Substitutions in a helical minibinder against a DUF6985 domain protein

The starting design is a 64-residue minibinder with two helices, and modelling finds no well-defined place for it on its target, a DUF6985 domain-containing protein from the Telluria group. All structures and binding effects described here are computed, and none has been measured.

Target sequence: MSIDPKATESTLLIPPVGAVEPHPDVSEWLISQPKVLQCLPGHAVQFVFDGYDDAHKAEYHGALQNLLDLDKSALTAVEPYLTQYCNEMLDLYDGGSRPNVHLEQPSDIWHYVRFRSELHVSRRACGDDEDGIYFSLGCGCDWEPEHGLDLVLRDGLAFTKVGLYDVHLTNSDAYADRALKNVILRACASEP

Starting design: MTLEEQLKELERLMKFSEYYLIKLQRRIDRGEGDVEFAARRYVELKKDYDKIIAAYKEVREAAQ

This is the structural model for those sequences.
Amino acid sequence: MSIDPKATESTLLIPPVGAVEPHPDVSEWLISQPKVLQCLPGHAVQFVFDGYDDAHKAEYHGALQNLLDLDKSALTAVEPYLTQYCNEMLDLYDGGSRPNVHLEQPSDIWHYVRFRSELHVSRRACGDDEDGIYFSLGCGCDWEPEHGLDLVLRDGLAFTKVGLYDVHLTNSDAYADRALKNVILRACASEP
Amino acid sequence: MTLEEQLKELERLMKFSEYYLIKLQRRIDRGEGDVEFAARRYVELKKDYDKIIAAYKEVREAAQ
Repeated sequence: MSIDPKATESTLLIPPVGAVEPHPDVSEWLISQPKVLQCLPGHAVQFVFDGYDDAHKAEYHGALQNLLDLDKSALTAVEPYLTQYCNEMLDLYDGGSRPNVHLEQPSDIWHYVRFRSELHVSRRACGDDEDGIYFSLGCGCDWEPEHGLDLVLRDGLAFTKVGLYDVHLTNSDAYADRALKNVILRACASEP
Repeated sequence: MTLEEQLKELERLMKFSEYYLIKLQRRIDRGEGDVEFAARRYVELKKDYDKIIAAYKEVREAAQ
């Protein structure tokens, strides 16, 4: 059995989420034990750290604490964007395969969402005012089964990107367009 | 953004895309959920991954 020289770290603690270990699928990533998020009642996540470094630990610790202090009102704030995303996707269907989504009130949207278990943590340091610690939670959703839903927060303070999962932390990066700075949901590319 | 910063972001995108391809492949192999949609998403993500690799190589050469 060979020993991976990169796996010499045995146990690392990242306040406030506790012990982390190498991720089983990507050994450069760190993964925490499950922790229930106040803002996602009844749902536990494992924090997955991409590129954690001790030199920036204060940024990580602060952002993580902000996220843990966040309550479900953060979800309420994103509901209009989810409704817009949902309606735009439903408008693209031709009936026979159209997802069965019915909203009597904005909060009904969450009945059609499945939060996943890994919450990815990345530091964006591109030298602009969108820099910070980003949290990305991939989700399944009934209105877009192929691309799903990505819920992204900056610094654990508020959701800053909502939409299909495209692996980018900001819409300005995803489309290489500074006009999309701080845009939470980019409108569907389909013309009305 | 400096060339070094661009490389770090592209490396992050590469690792995320590789991981997602692994997860999609596992869903397909296990028959979990809508496998047909997962297969189409795999093909689409693979195309994006190839573009990210090409961009990484281009920026890396410019940074030499």

Each round makes one or more substitutions in the best design so far, called the incumbent, and is judged against it.

Round 1 makes D48F in helix 2, and the predicted effect is negative. An acid gives way to an aromatic ring, but neither version settles into a reliable pose, so contacts cannot explain the difference. The starting design remains the incumbent.

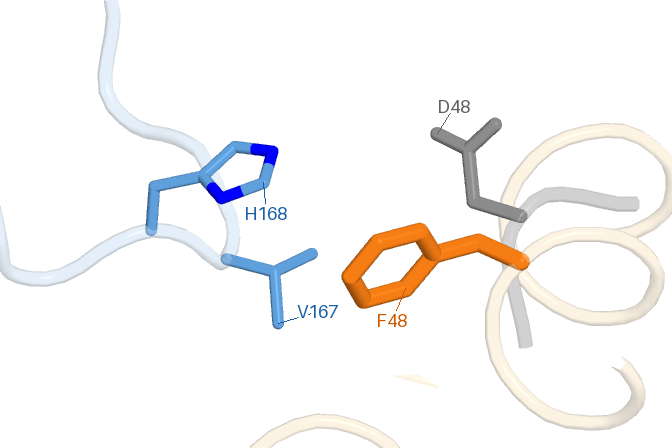
D48F near the target's Val167 and His168, with the old side chain in gray, the new one in orange and target residues in blue. Throughout, dashed lines are the polar contacts of just the one model drawn; the discussion ignores those that don't recur across predictions.

Round 2 combines S17M in helix 1 with R60E in helix 2, and the pair is computed to be favorable. The binder now has a defined pose, in which Met17 rests against the target's Val167, while Glu60 makes no lasting contact. A longer, nonpolar side chain plausibly covers valine better than serine can, although the charge reversal at 60 may also contribute. Both substitutions are carried forward.

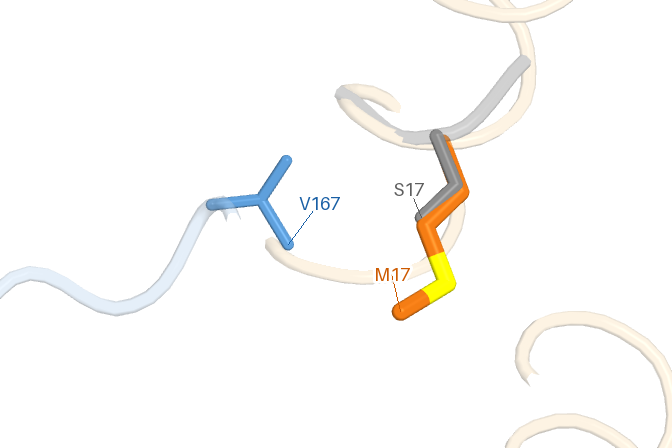
S17M beside the target's Val167.

Round 3 tries R12I, Y19F and F37L, giving a design expected to be a much weaker binder. In the incumbent, Arg12 hydrogen bonds to the backbone of the target's Val167 and lies against Asp50 and Leu169. Binder Tyr19 nestles among the target's His23, Asp25, Val26, Trp29, Glu118 and His120, hydrogen bonding to Glu118, and binder Phe37 covers the target's Pro145 and Glu146. The variant has no dependable pose. Isoleucine and phenylalanine cannot make those side-chain hydrogen bonds, a likely cost, but the blame cannot be divided.

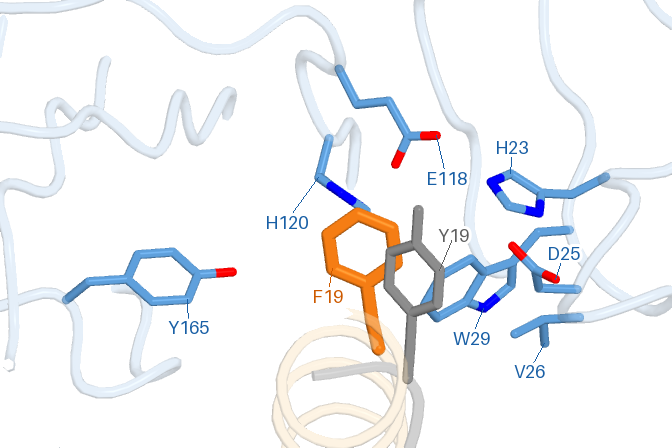
Y19F laid onto the earlier design's pose, among target residues including His23, Trp29, Glu118 and His120.

Round 4 brings E5W, F16D and R41L, which together are computed to be strongly unfavorable. Beforehand, Glu5 touches the target's Cys126, Phe16 sits against its Trp29, His120 and Val167, and Arg41 meets its His147 and bonds to the Tyr165 backbone. Afterwards the binder cannot be placed reliably. Putting a small acid into the largely nonpolar site of Phe16 is one plausible cause. The incumbent stays.

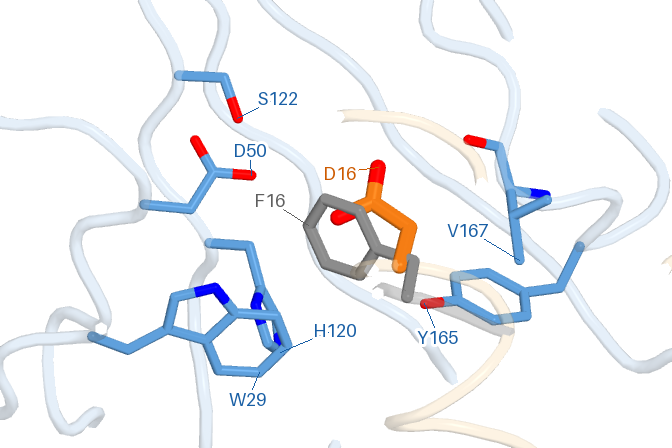
F16D overlaid on the earlier design's pose, near target residues including Trp29, His120 and Val167.

Round 5 makes Y20E alone, and the predicted effect is positive. Tyr20 in helix 1 only leans on the target's Tyr165, whereas glutamate keeps that contact and adds a hydrogen bond. Binder Tyr19 also gains a hydrogen bond to the target's His23. A carboxylate is a good partner for a tyrosine hydroxyl, which may explain the gain. Glu20 joins the incumbent.

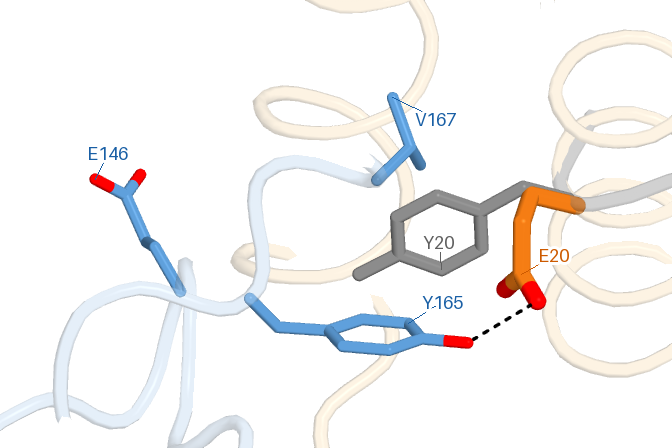
Y20E with the target's Glu146, Tyr165 and Val167.

Round 6 pairs R26N with F37W, and the predicted effect is about neutral. Asn26 gives up the salt bridge from Arg26 to the target's Asp25. Trp37 stays against the target's Glu146 and hydrogen bonds to the backbone at Pro145 and Glu146, while binder Lys23 ends up near the target's similarly charged Arg116. Gains and losses may cancel, and neither substitution is kept.

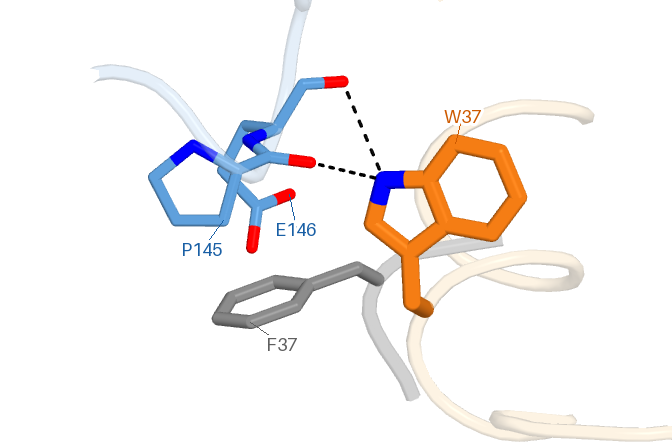
F37W next to the target's Pro145 and Glu146.

Round 7 returns to D48F, now in a design with a defined pose, and it is computed to be unfavorable. Asp48 has no steady partner, and the ring only grazes the target's Asp166, Val167, His168 and Pro192. Binder Glu44 also comes close to the target's Glu191. Such light contact may not make up for bringing acids together, and the incumbent is unchanged.

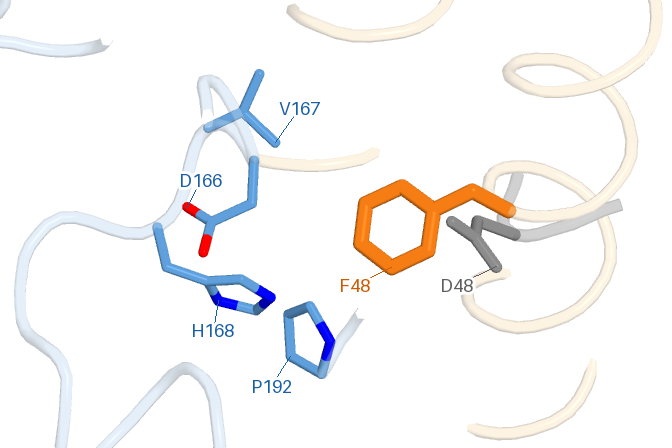
D48F facing the target's Asp166, Val167, His168 and Pro192.

Round 8 introduces E5D and M17P, with a large negative predicted effect. In the incumbent, Glu5 just brushes the target's Ala125 and Cys126, and Met17 lies on its Val167. The variant loses its defined pose. Proline lacks the backbone hydrogen a helix needs, so Pro17 probably distorts helix 1 as well as removing the methionine contact, though it is not tested alone.

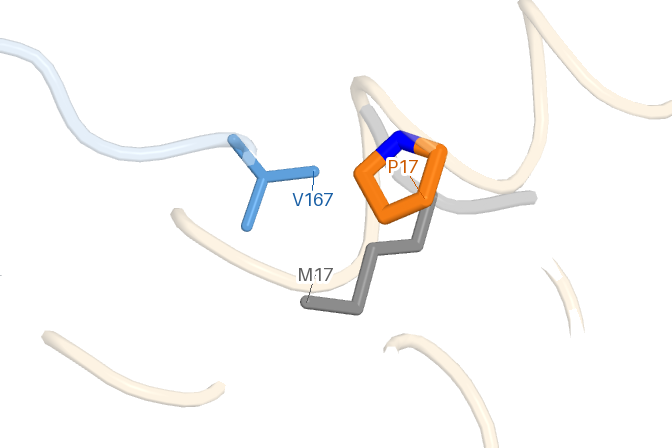
M17P opposite the target's Val167.

Round 9 makes L13A, R40I and E44Q, and the result is expected to be a weaker binder. Ala13 no longer reaches the target's Val167 and His168, which Leu13 covers. Gln44 still touches the target's His147 but drops the hydrogen bond that Glu44 makes. Ile40 sits more firmly on the target's Glu146 than Arg40 does, apparently too small a gain to offset the losses. None is retained.

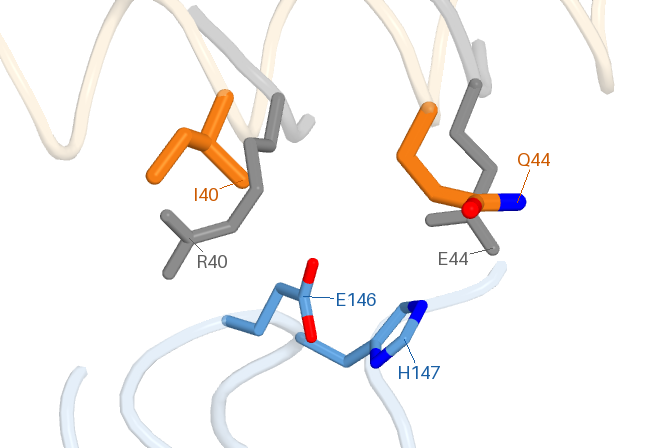
E44Q and R40I beside the target's Glu146 and His147.

Round 10 combines L13Q, I22L and D48F, and the set is computed to be favorable. Gln13 keeps leucine's contact with the target's Val167 and hydrogen bonds to His168. Leu22 reaches the target's Asp25, where Ile22 has no steady contact, and Phe48 now settles against the target's Asp166 and Val167. Since D48F alone is unfavorable in earlier rounds, it may depend on its companions or simply be outweighed by them. All three enter the incumbent.

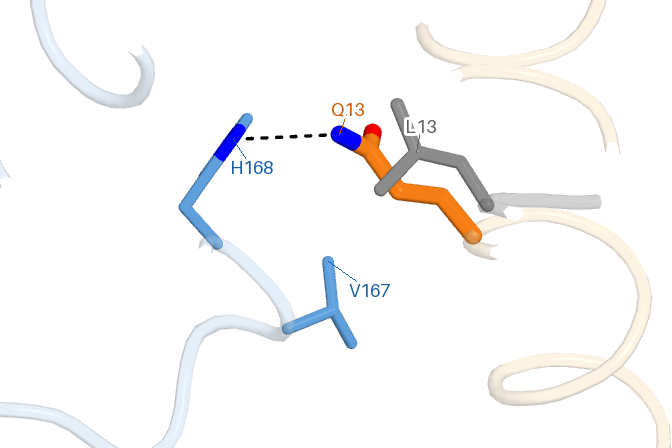
L13Q with the target's Val167 and His168.

Round 11 tries R41Y and I52W in helix 2, which are computed to be strongly unfavorable. Arg41 now bonds to the backbone of the target's Glu146, despite the nearby positive charge of Arg116. Tyr41 loses that bond and merely skims Glu146, His147 and Tyr165. Trp52 exchanges a faint contact with the target's Val167 for one with His168. Elsewhere, binder Lys15 trades its salt bridge with the target's Asp50 for contact with Val26 and Trp29, and binder Phe48 leaves Val167. The rings seem to disturb the wider fit and are dropped.

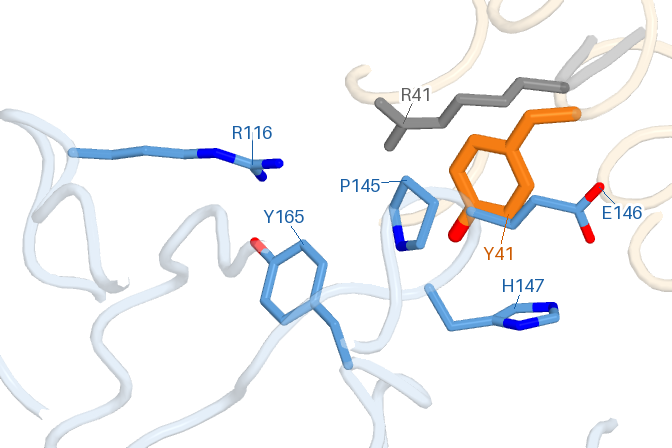
R41Y among the target's Arg116, Pro145, Glu146, His147 and Tyr165.

Round 12 makes R12Q alone, and the variant is expected to be a far weaker binder. Arg12 bonds to the backbone of the target's Val167 and lies along Leu169, but with glutamine no reliable pose remains. Glutamine can also donate hydrogen bonds, so arginine's length or its charge near the target's Asp50 probably matters. The arginine stays.

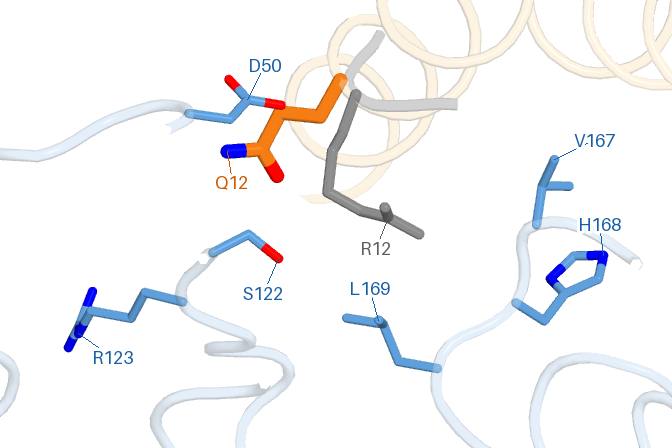
R12Q near target residues including Asp50, Val167, His168 and Leu169.

Round 13 pairs E5V with Q13W, and the predicted effect is strongly negative. Val5 touches the target's Cys126 just as Glu5 does. Trp13 rests on the target's His168 but loses glutamine's hydrogen bond there and its contact with Val167. Binder Arg12 and Phe48 also lose their links to Val167, suggesting that the bulky indole pushes the binder off this loop. The incumbent holds.

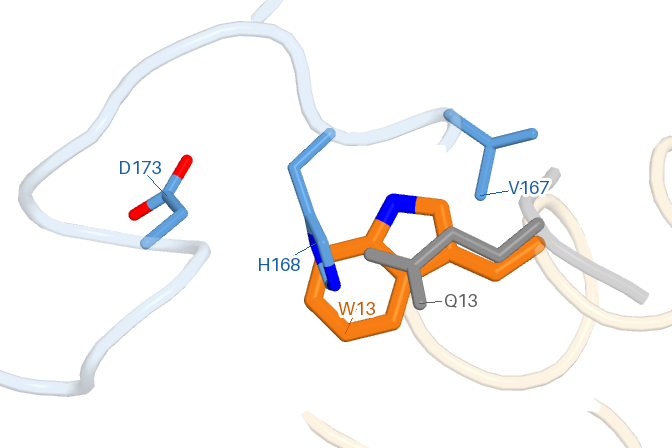
Q13W by the target's Val167, His168 and Asp173.

Round 14 makes E9N, E20Q and E44L, a combination computed to be very unfavorable. In the incumbent, Glu9 hardly reaches the target's Leu169, Glu20 bonds to its Tyr165, and Glu44 bonds to its His147 while near the acidic Glu146. The variant has no settled pose. Weakening or removing those hydrogen bonds could be responsible, but the substitutions are not separated.

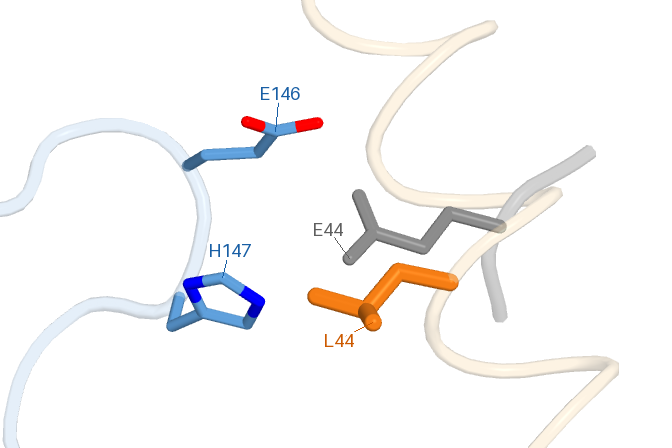
E44L near the target's Glu146 and His147.

Round 15 applies R12Y, E20R and E44Q, and this design is expected to be a much weaker binder. The replaced residues bond to the target's Val167 backbone, Tyr165 and His147, respectively, and without them the pose becomes uncertain. Round 12 suggests that losing Arg12 could be enough, so little can be concluded about the other substitutions.

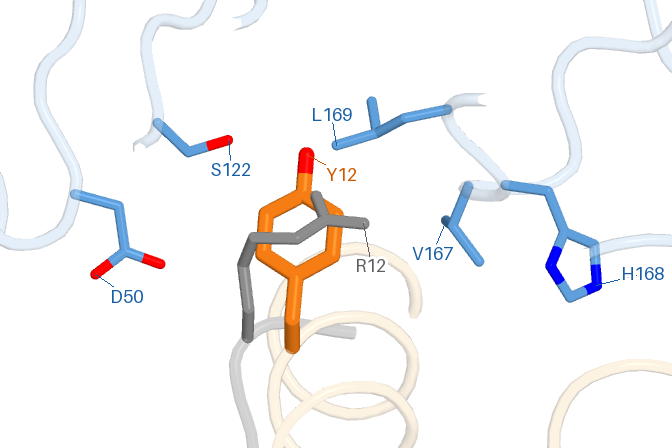
R12Y with the target's Asp50, Ser122, Val167, His168 and Leu169.

Round 16 tests F16Y with R41F, and the predicted effect is negative. Phe16 contacts the target's His120, Tyr165 and Val167, whereas Tyr16 keeps only His120 of these and meets Trp29. Phe41 leans on the target's Glu146 without arginine's backbone bond. Binder Glu20 also loses its bond to Tyr165, and binder Glu5 leaves Cys126. Either the added hydroxyl or the lost arginine may shift the fit, and neither change is kept.

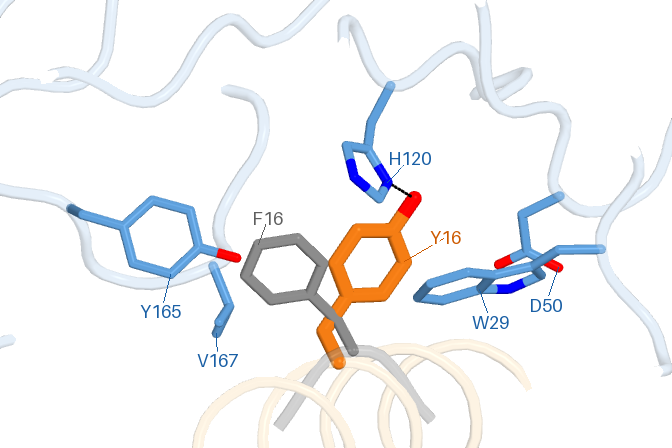
F16Y amid the target's Trp29, Asp50, His120, Tyr165 and Val167.

Round 17 shortens side chains early in helix 1 with E5G and K8S, and the design is expected to be a stronger binder. Where Glu5 presses on the target's Cys126, Gly5 only brushes Ala125 and Cys126, and position 8 has no steady partner before or after. Binder Thr2, however, gains a backbone-to-backbone hydrogen bond with Cys126. Glycine may give the start of the chain room or flexibility to approach. Both substitutions are carried forward.

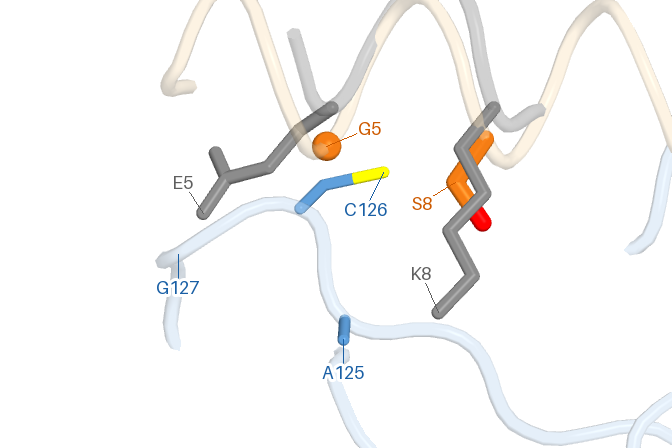
E5G and K8S near the target's Ala125, Cys126 and Gly127.

Round 18 makes G5F, E9I and Y19H, with a strongly negative predicted effect. The incumbent has Gly5 close to the target's Cys126, Glu9 near its like-charged Asp173, and Tyr19 bonded to its His23 and Glu118. The variant cannot be placed with confidence. Histidine may be too short to replace Tyr19, and Phe5 may crowd the target's loop, outweighing any benefit from removing the acid at 9.

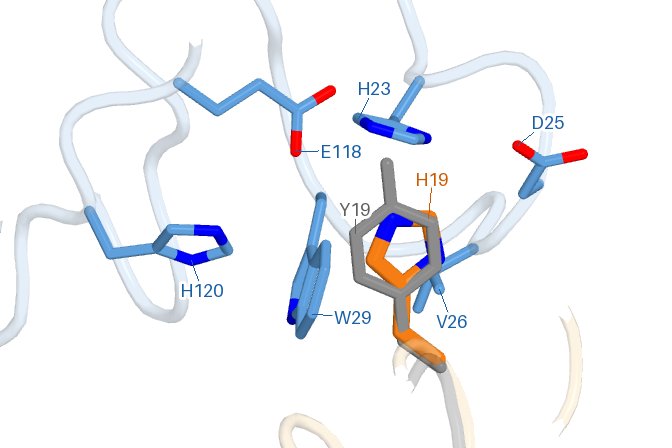
Y19H laid onto the earlier design's pose, with the target's His23, Asp25, Val26, Trp29, Glu118 and His120.

The best design overall comes from round 17 and carries E5G, K8S, L13Q, S17M, Y20E, I22L, D48F and R60E. It has a confidently modelled interface and is expected to be a far stronger binder than the start.

Final design: MTLEGQLSELERQMKFMEYELLKLQRRIDRGEGDVEFAARRYVELKKFYDKIIAAYKEVEEAAQ

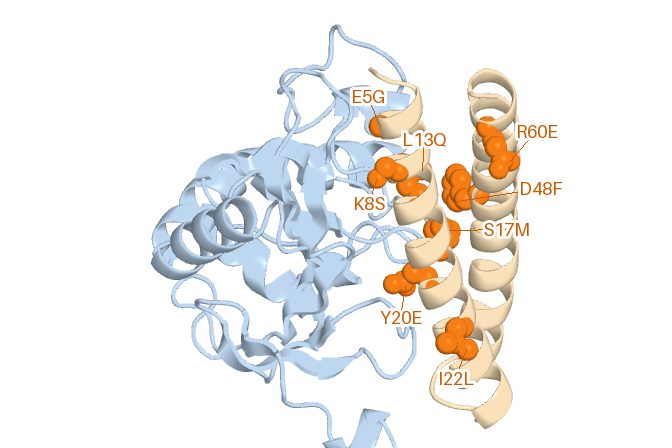
The final complex, with the target in pale blue, the binder in pale orange and side chains that differ from the start as orange spheres.

Against this target, the predictions favor an interface carried mainly by helix 1. The clearest requirement is arginine at binder position 12, reaching the target's Val167 backbone. Around that valine they favor phenylalanine at 16, nonpolar methionine at 17 and a medium-sized side chain such as glutamine at 13. Binder Tyr19 fills the site around the target's Trp29 and His120 while bonding to His23 and Glu118, although its replacements are tested only in combinations. Glutamate at 20 has support from a single substitution, and in the final model it pairs with the target's Arg116 as well as Tyr165.

At the edges, binder Lys15 and Arg26 form salt bridges with the target's Asp50 and Asp25, and the favored design has glycine at 5, with its nearby backbone meeting the target's Cys126. Helix 2 contributes an aromatic ring at 37 and hydrogen bonds from Arg41 and Glu44 to the target's Pro145 to His147 loop. Phe48, which finishes against the target's Glu191, has no demonstrated benefit of its own.

The predictions argue against replacing Arg12 and, less certainly because these changes come in groups, against proline within helix 1, an acid at 16, very small or very bulky residues at 13, and trading the hydrogen-bonding side chains at 19, 20, 41 and 44 for ones that lose those bonds.